Mutations in an antibody Fv against a DUF6434 domain-containing protein

The target is a bacterial DUF6434 domain-containing protein: MAGRITPMSMVMTMADKRDWHSDPITSDTLIDGGYKTTQNVRRFFKAQIGDHFKFDRAFMAWMKSRQGATMGDAVREWCAREAGK

The starting Fv, with its heavy and light chains each numbered sequentially, is: VH: EVQLVQSGAEVKKPGASVKVSCKASGYDIRYVDMHWVRQAPGQGLEWIGGIQGVNGNTVYRRKFQGRVTMTADTSTSTVYMELSSLRSEDTAVYYCARETFPHPFDVWGQGTLVTVSS VL: DVQVTQSPSSLSASVGDRVTITCRSSQSVPVYNGYTYLSWYLHKPGKAPQLLIYEASNLASGVPDRFSGSGSGTDFTLTISSLQPEDFATYYCMQLQGTTYTFGQGTKVEIK

The predicted pose of the binder on its target:
Amino acid sequence: MAGRITPMSMVMTMADKRDWHSDPITSDTLIDGGYKTTQNVRRFFKAQIGDHFKFDRAFMAWMKSRQGATMGDAVREWCAREAGK
Amino acid sequence: EVQLVQSGAEVKKPGASVKVSCKASGYDIRYVDMHWVRQAPGQGLEWIGGIQGVNGNTVYRRKFQGRVTMTADTSTSTVYMELSSLRSEDTAVYYCARETFPHPFDVWGQGTLVTVSS
Amino acid sequence: DVQVTQSPSSLSASVGDRVTITCRSSQSVPVYNGYTYLSWYLHKPGKAPQLLIYEASNLASGVPDRFSGSGSGTDFTLTISSLQPEDFATYYCMQLQGTTYTFGQGTKVEIK
Repeated sequence: MAGRITPMSMVMTMADKRDWHSDPITSDTLIDGGYKTTQNVRRFFKAQIGDHFKFDRAFMAWMKSRQGATMGDAVREWCAREAGK
Repeated sequence: EVQLVQSGAEVKKPGASVKVSCKASGYDIRYVDMHWVRQAPGQGLEWIGGIQGVNGNTVYRRKFQGRVTMTADTSTSTVYMELSSLRSEDTAVYYCARETFPHPFDVWGQGTLVTVSS
Repeated sequence: DVQVTQSPSSLSASVGDRVTITCRSSQSVPVYNGYTYLSWYLHKPGKAPQLLIYEASNLASGVPDRFSGSGSGTDFTLTISSLQPEDFATYYCMQLQGTTYTFGQGTKVEIK
């Protein structure tokens, strides 16, 4: 099944471990088992959504449960939750 | 307010190169992709390629591969597109447009007319 | 390469008319977790294009609700329920296959 998000250029190796504090984040970045809610992650969401973006506990839990989803999927999920309020 | 402001019109001769700039404000270009789209006179919109601001990685439409180079300067929040070996068929208005997820090309620059004539 | 064909290429209609524009892709538009990567744009001479519809059927911010999108697979439709004078424009669909974005050839809507 092809991903819906364009991977502009995604280079992955078996030895790579993502540093969620400093590694580049794009909408095609996969959420991995080492995911942490960092300032880099907050900057990503604010750039995609706008400065009104804020984590809440439900969304933080969703992020931790979604290894293999993309950060773009996370943007869509947050926006869907905001629309449902 | 999110805005994309492009450099001014250019007149070039065949065989020359042109470099168009797109300055972003109101968001951090590291986290949002930028694309270039053109429209030649009497023609439809044509996607040229895109660039990830954070890493400079690019994807180009095959017909432009080898003639187009896109770069990003995050310190000035500016993306560039350079098109080389210009032909009269490259006469067009060139637009930059950003892509947020899930909103493709939600904000566009005002366009830059590039005229290629002898 | 994917070919994207719009129908009709142009049309003339009166204020108040219902207008329907179709977009056909030579390959099924990918769906990922319910996301259909098909969007619609309005373009007026001398202005930048404007996003109208994303994910086949969702209205972009600030777009009047007379615009709607539908469809799946290879066939998609943009509908203007009651054409207004400001809707004179050329309309484009766009899709993503792999890493390539492809616009349809456009549909010019002329108001009489």

All structures and outcomes here are computed predictions rather than measurements, and real binding may differ.

Step 1 makes heavy T58L in CDR-H2, where the threonine only grazes target M8. The variant ranks lower than the starting design, which remains the baseline. No reliable placement on the target is predicted for it, and so faint an original contact does not explain the loss.

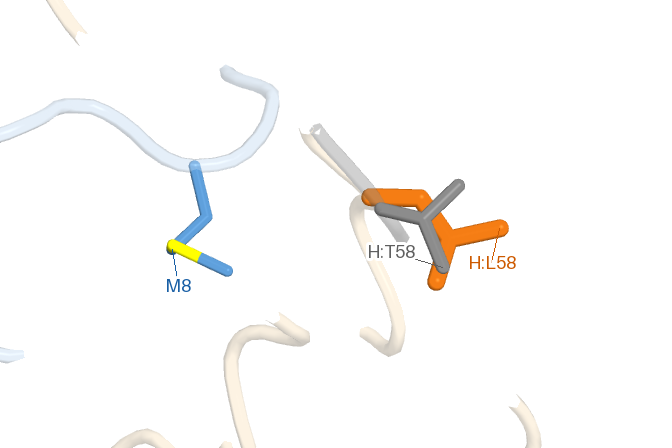
Heavy T58L near target M8, overlaid on the baseline pose, with the old side chain gray, the new one orange and the target blue. Throughout, dashed lines are the polar contacts of just the one model drawn; the text goes by what most predictions agree on, which may be fewer bonds.

Step 2 combines heavy R30N/light G34P. Heavy R30 in CDR-H1 lies close to the like charge of target R43, and light G34 in CDR-L1 brushes target R76. The pair is computed to be unfavorable, and its binding geometry is uncertain. Removing a charge repulsion would ordinarily help, so proline may be restricting a backbone that needs glycine's freedom, but either mutation could be responsible.

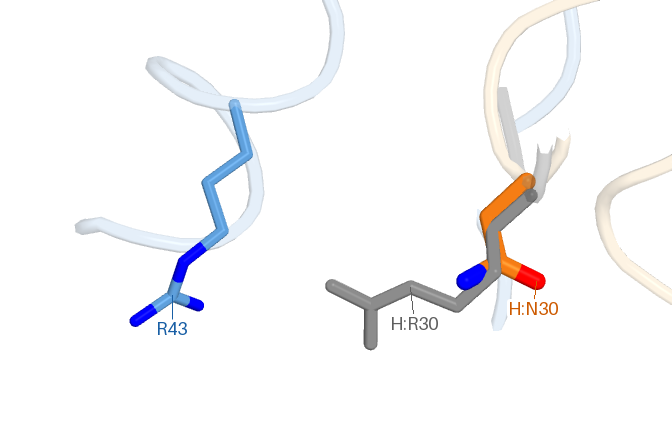
Heavy R30N beside target R43, overlaid on the baseline pose.

Step 3 is heavy T100S/light Y37A. Heavy T100 in CDR-H3 rests against target Q48, and light Y37 in CDR-L1 against target R4. This design is expected to be a weaker binder, and it has no dependable pose. Both mutations shrink a contacting side chain, so lost packing is a plausible cause, though their shares cannot be separated.

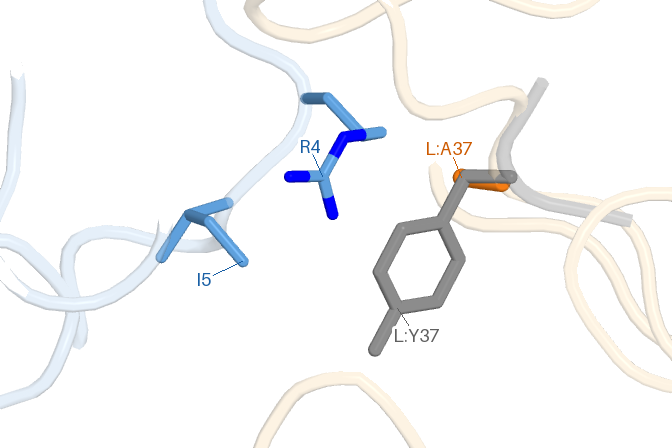
Light Y37A with target R4 and I5, superimposed on the baseline pose.

Step 4 introduces heavy Q52N in CDR-H2, where the glutamine lightly touches target S9 and T26. The mutation is predicted to be deleterious, leaving the complex poorly defined. Asparagine keeps the amide but is one methylene shorter, which suggests that reach matters here.

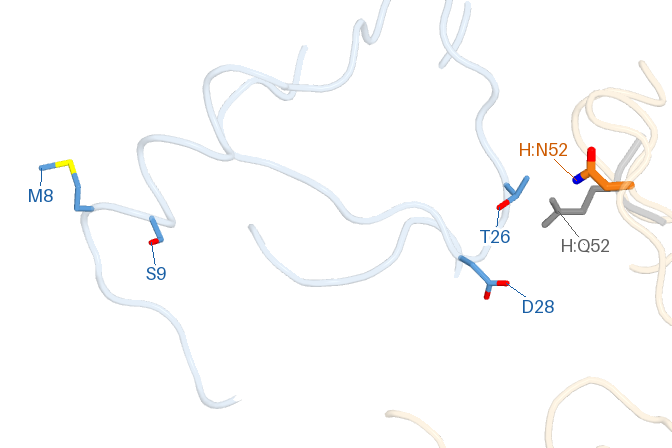
Heavy Q52N with target M8, S9, T26 and D28.

Step 5 pairs heavy Y31Q/light T99H. Heavy Y31 in CDR-H1 hydrogen bonds to target N40, lies against target R43, F44 and A47, and makes a backbone hydrogen bond with target Q48. Light T99 in CDR-L3 contacts target P7. The variant ranks lower and cannot be placed with confidence. Losing a ring that covers so much helical surface is a likely cost, although the histidine may also contribute.

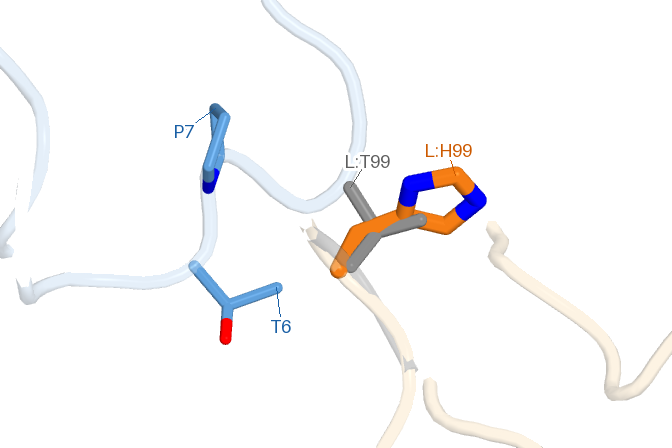
Light T99H near target T6 and P7, overlaid on the baseline pose.

Step 6 makes heavy Y31M alone, replacing the same tyrosine on the target helix around N40 and F44. The result is computed to be unfavorable, with no trustworthy structure to inspect. Methionine is hydrophobic but has neither a flat ring nor a hydroxyl, so hydrophobicity alone seems insufficient at this position.

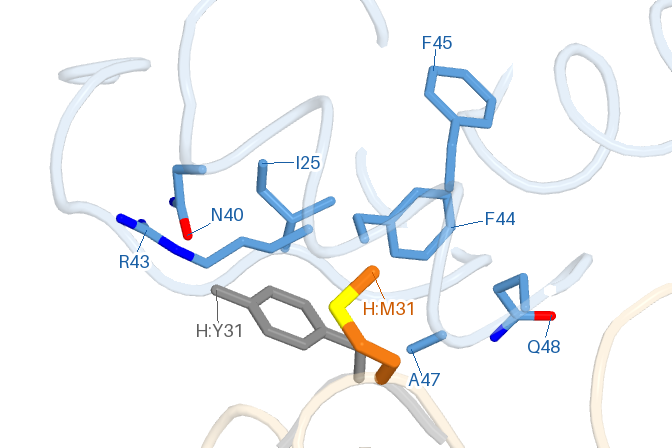
Heavy Y31M on the baseline pose, among target residues including N40, R43, F44, A47 and Q48.

Step 7, light T99M, exchanges the threonine that meets target P7. A weaker binder is expected, and the new contacts cannot be assigned. Methionine, like the histidine in step 5, is larger than threonine and unbranched at the beta carbon, so this site may prefer a compact side chain.

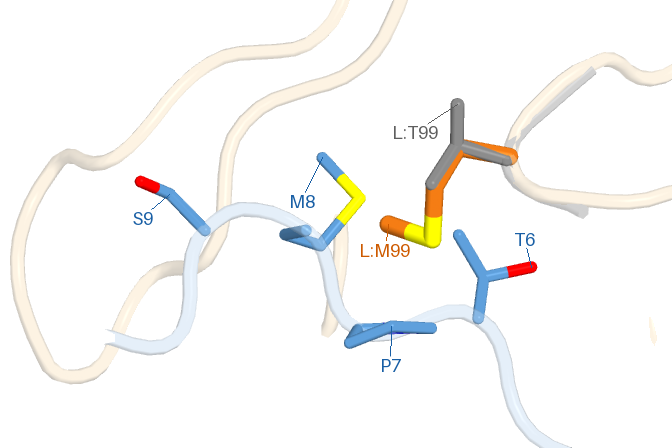
Light T99M with target T6, P7, M8 and S9, superimposed on the baseline pose.

Step 8 makes heavy P102I in CDR-H3, where the proline has no consistent contact with the target. The variant ranks far higher and becomes the baseline. The isoleucine settles against target V75 and R76, and the binding pose shifts. Its branched hydrocarbon probably suits the valine and the aliphatic stem of the arginine, while removing proline may also let the loop rearrange.

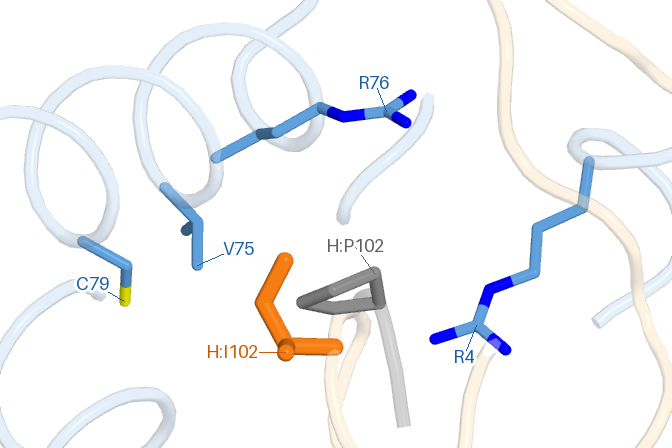
Heavy P102I with target R4, V75, R76 and C79.

Step 9 is heavy T100L/light Y37R, at the positions that contact target Q48 and R4, respectively. The pair is predicted to be beneficial, and both mutations are carried forward. Heavy L100 still lies against target Q48, whereas light R37 only skims target A2. Elsewhere, heavy F101 gains packing with target A2, light Y32 with target G3 and light T99 with target R4. A closer fit around the target's N-terminal segment may explain the gain, but neither mutation can be credited alone.

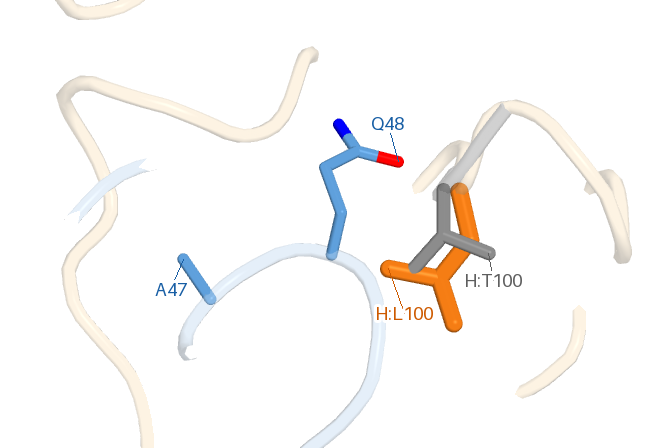
Heavy T100L beside target A47 and Q48.

Step 10 introduces heavy F101I in CDR-H3. The phenylalanine sits against target A2, S27 and G72 and has a backbone hydrogen bond with target Q48. The change is predicted to be roughly neutral and is not kept. Isoleucine gives up target A2, adds packing with target F44, Q48, V75 and R76, and gains a backbone hydrogen bond to that arginine, while heavy I102 reaches target C79. However, heavy E99 loses a salt bridge to target R4, light G34 loses a backbone hydrogen bond to target R76, and light R37 approaches the same positive residue. These gains and costs may cancel.

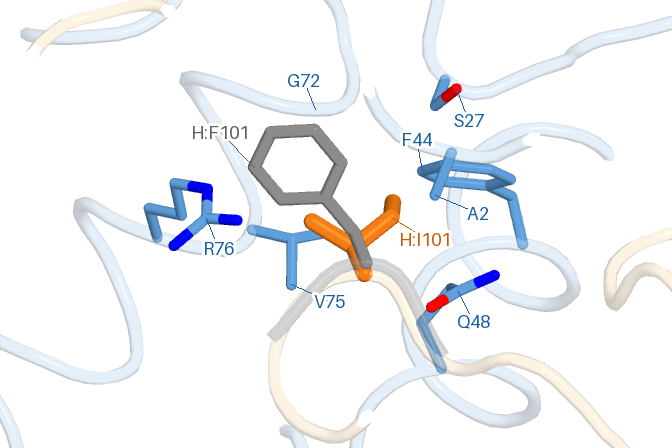
Heavy F101I among target A2, S27, F44, Q48, G72, V75 and R76.

Step 11 combines heavy L100R/F101Y, replacing the leucine on target Q48 and the phenylalanine on target A2, S27 and G72. This design ranks lower. Heavy R100 keeps its packing and adds hydrogen bonds to the backbone of target Q48 and I49, but heavy Y101 lacks the contact with target A2, and the salt bridge from heavy E99 to target R4 is lost. The new bonds may not repay the cost of taking more polar groups out of water, though the two mutations are not separated.

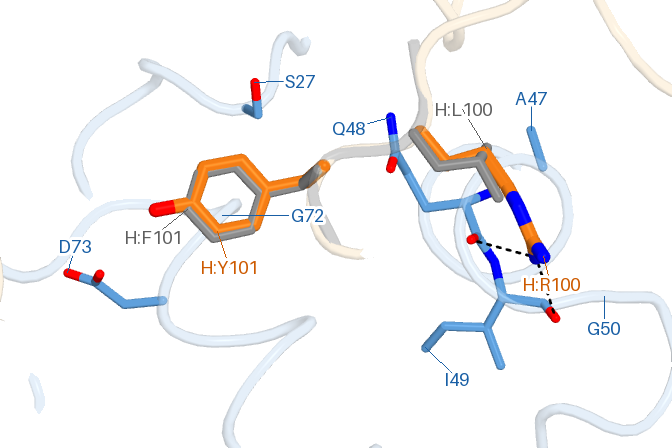
Heavy L100R/F101Y with target residues including S27, Q48, I49 and G72.

Step 12 makes heavy V54A in CDR-H2, where the valine leans on target P24. The mutation is computed to be favorable and joins the baseline. Alanine makes only glancing contact with target P24, I25 and T26, and heavy E99 again loses its salt bridge to target R4. The contacts do not explain the gain, though a smaller side chain may accommodate this target loop more easily. Because that salt bridge disappears in neutral, unfavorable and favorable variants alike, it is a poor guide to the outcome.

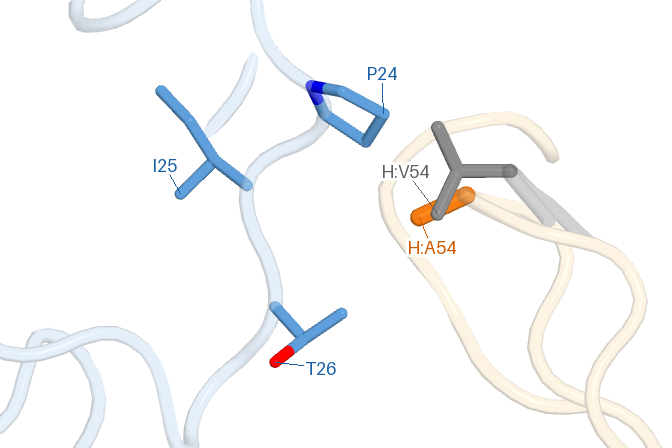
Heavy V54A next to target P24, I25 and T26.

Step 13 is light Y35I in CDR-L1, where the tyrosine hydrogen bonds to target D73 and lies along target R76. The variant ranks about level with the baseline, so the tyrosine stays. Isoleucine preserves the packing without the hydrogen bond, suggesting that this bond adds little, perhaps because water competes well for the aspartate.

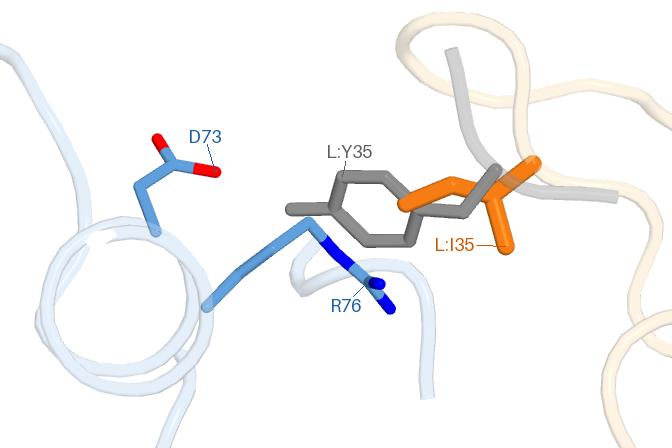
Light Y35I with target D73 and R76.

Step 14 introduces heavy V32F in CDR-H1, where the valine contacts target A47. A much weaker binder is expected. Phenylalanine touches the same alanine, but other contacts move. Heavy Y31 gains a hydrogen bond to target R43 and heavy Q52 one to target D28, heavy R30 moves away from target R43, and heavy V59 loses its packing with target M1. Several of these changes look helpful, so the contacts account poorly for the size of the drop. The bulky ring may strain the surrounding loops.

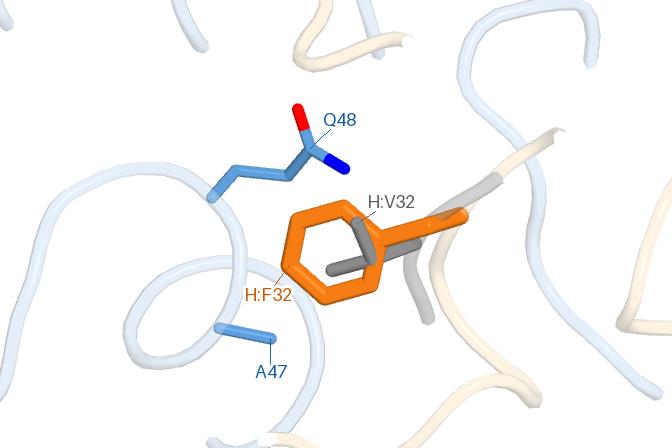
Heavy V32F beside target A47 and Q48.

Step 15 pairs heavy Y31L/light G98N, changing the tyrosine on the target N40 helix and a CDR-L3 glycine that just reaches target R4. Together they are predicted to be deleterious. Leucine retains the packing with target R43, F44 and A47 and the backbone bond to target Q48, but loses the hydrogen bond to target N40. Light N98 finds no lasting contact. Heavy I102 also slips off target V75, although heavy Q52 bonds to target D28 and heavy R30 leaves target R43. The result fits a preference for tyrosine at heavy position 31, without ruling out a cost from the light mutation.

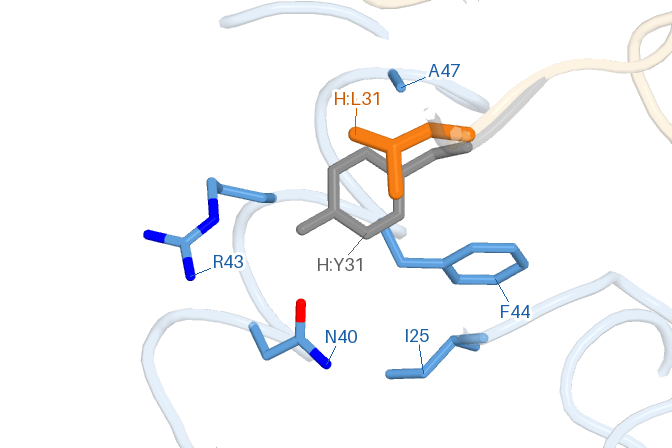
Heavy Y31L with target I25, N40, R43, F44 and A47.

Step 16 makes heavy D28L in CDR-H1, where the aspartate has only marginal contact with target A47. The variant ranks far lower, and no convincing pose emerges. That small contact cannot account for the effect. The carboxylate may support the loop's shape or offset the positive charges of heavy R30 and target R43.

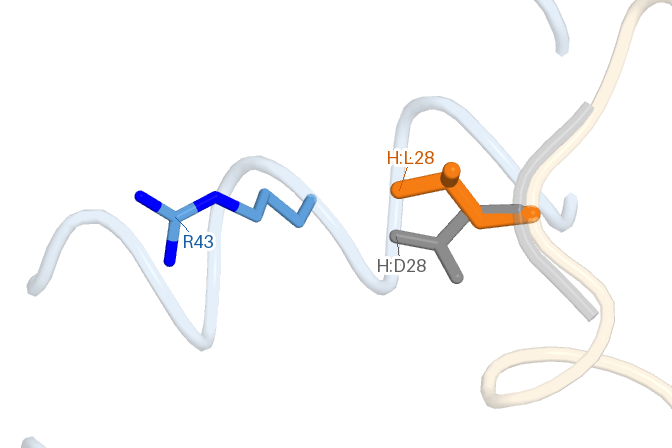
Heavy D28L near target R43, overlaid on the baseline pose.

Step 17, heavy D28M, replaces the same aspartate at the edge of target A47. It is computed to be strongly unfavorable, again with an unresolved binding geometry. Since a flexible hydrophobic residue fares poorly just as a branched one does, the likely problem is losing aspartate's charge, polarity or small size.

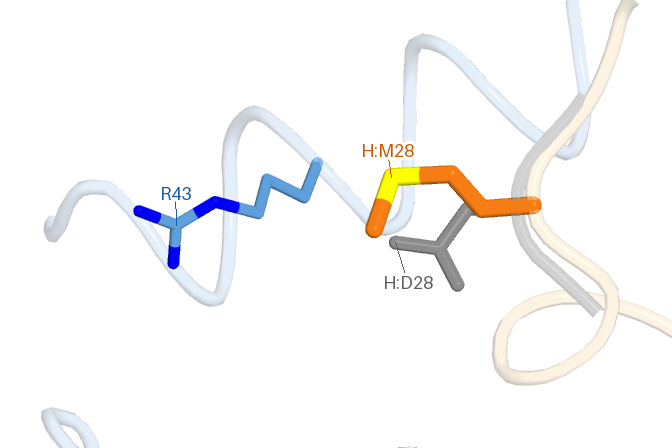
Heavy D28M near target R43, superimposed on the baseline pose.

The best design overall is the baseline from step 12, which carries heavy V54A/T100L/P102I and light Y37R. It ranks far higher than the start and has a confidently predicted interface.

Its sequence is: VH: EVQLVQSGAEVKKPGASVKVSCKASGYDIRYVDMHWVRQAPGQGLEWIGGIQGANGNTVYRRKFQGRVTMTADTSTSTVYMELSSLRSEDTAVYYCARELFIHPFDVWGQGTLVTVSS VL: DVQVTQSPSSLSASVGDRVTITCRSSQSVPVYNGYTRLSWYLHKPGKAPQLLIYEASNLASGVPDRFSGSGSGTDFTLTISSLQPEDFATYYCMQLQGTTYTFGQGTKVEIK

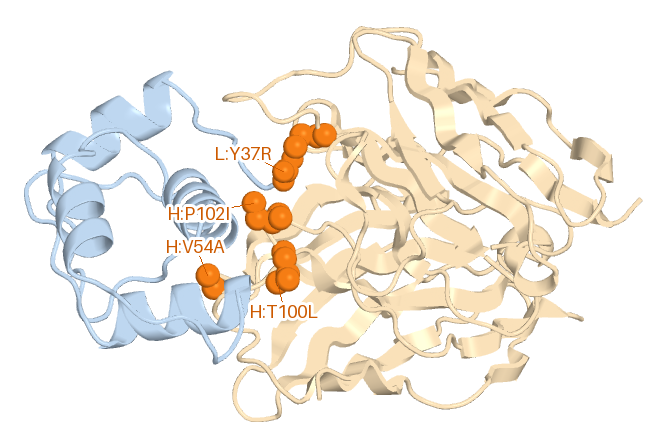
The whole final complex, with the target pale blue, the binder pale orange and the side chains that differ from the start as orange spheres.

The predictions favor a hydrophobic CDR-H3 against this target. The clearest gain comes from isoleucine at heavy 102, on target V75 and R76. Heavy 101 accepts phenylalanine or isoleucine near target S27 and G72, and leucine at heavy 100, on target Q48, is favored together with light R37. In CDR-H1, the preferred residues are tyrosine at heavy 31, with its ring on the helix and its hydrogen bond to target N40, a compact valine at heavy 32 and aspartate at heavy 28. CDR-H2 does better with a small alanine at heavy 54 and with heavy Q52 and T58 retained.

On the light chain, E55 forms a salt bridge with target R76, though it is not varied here, and light 35 can pack against that arginine as either tyrosine or isoleucine. Light T99 helps the heavy chain cradle the target's N-terminal segment. The predictions argue against added bulk at heavy 32 or light 99, hydrophobic replacements for heavy D28, losing heavy Y31, and the more polar arginine and tyrosine pair at heavy 100 and 101, even when such changes bring new hydrogen bonds.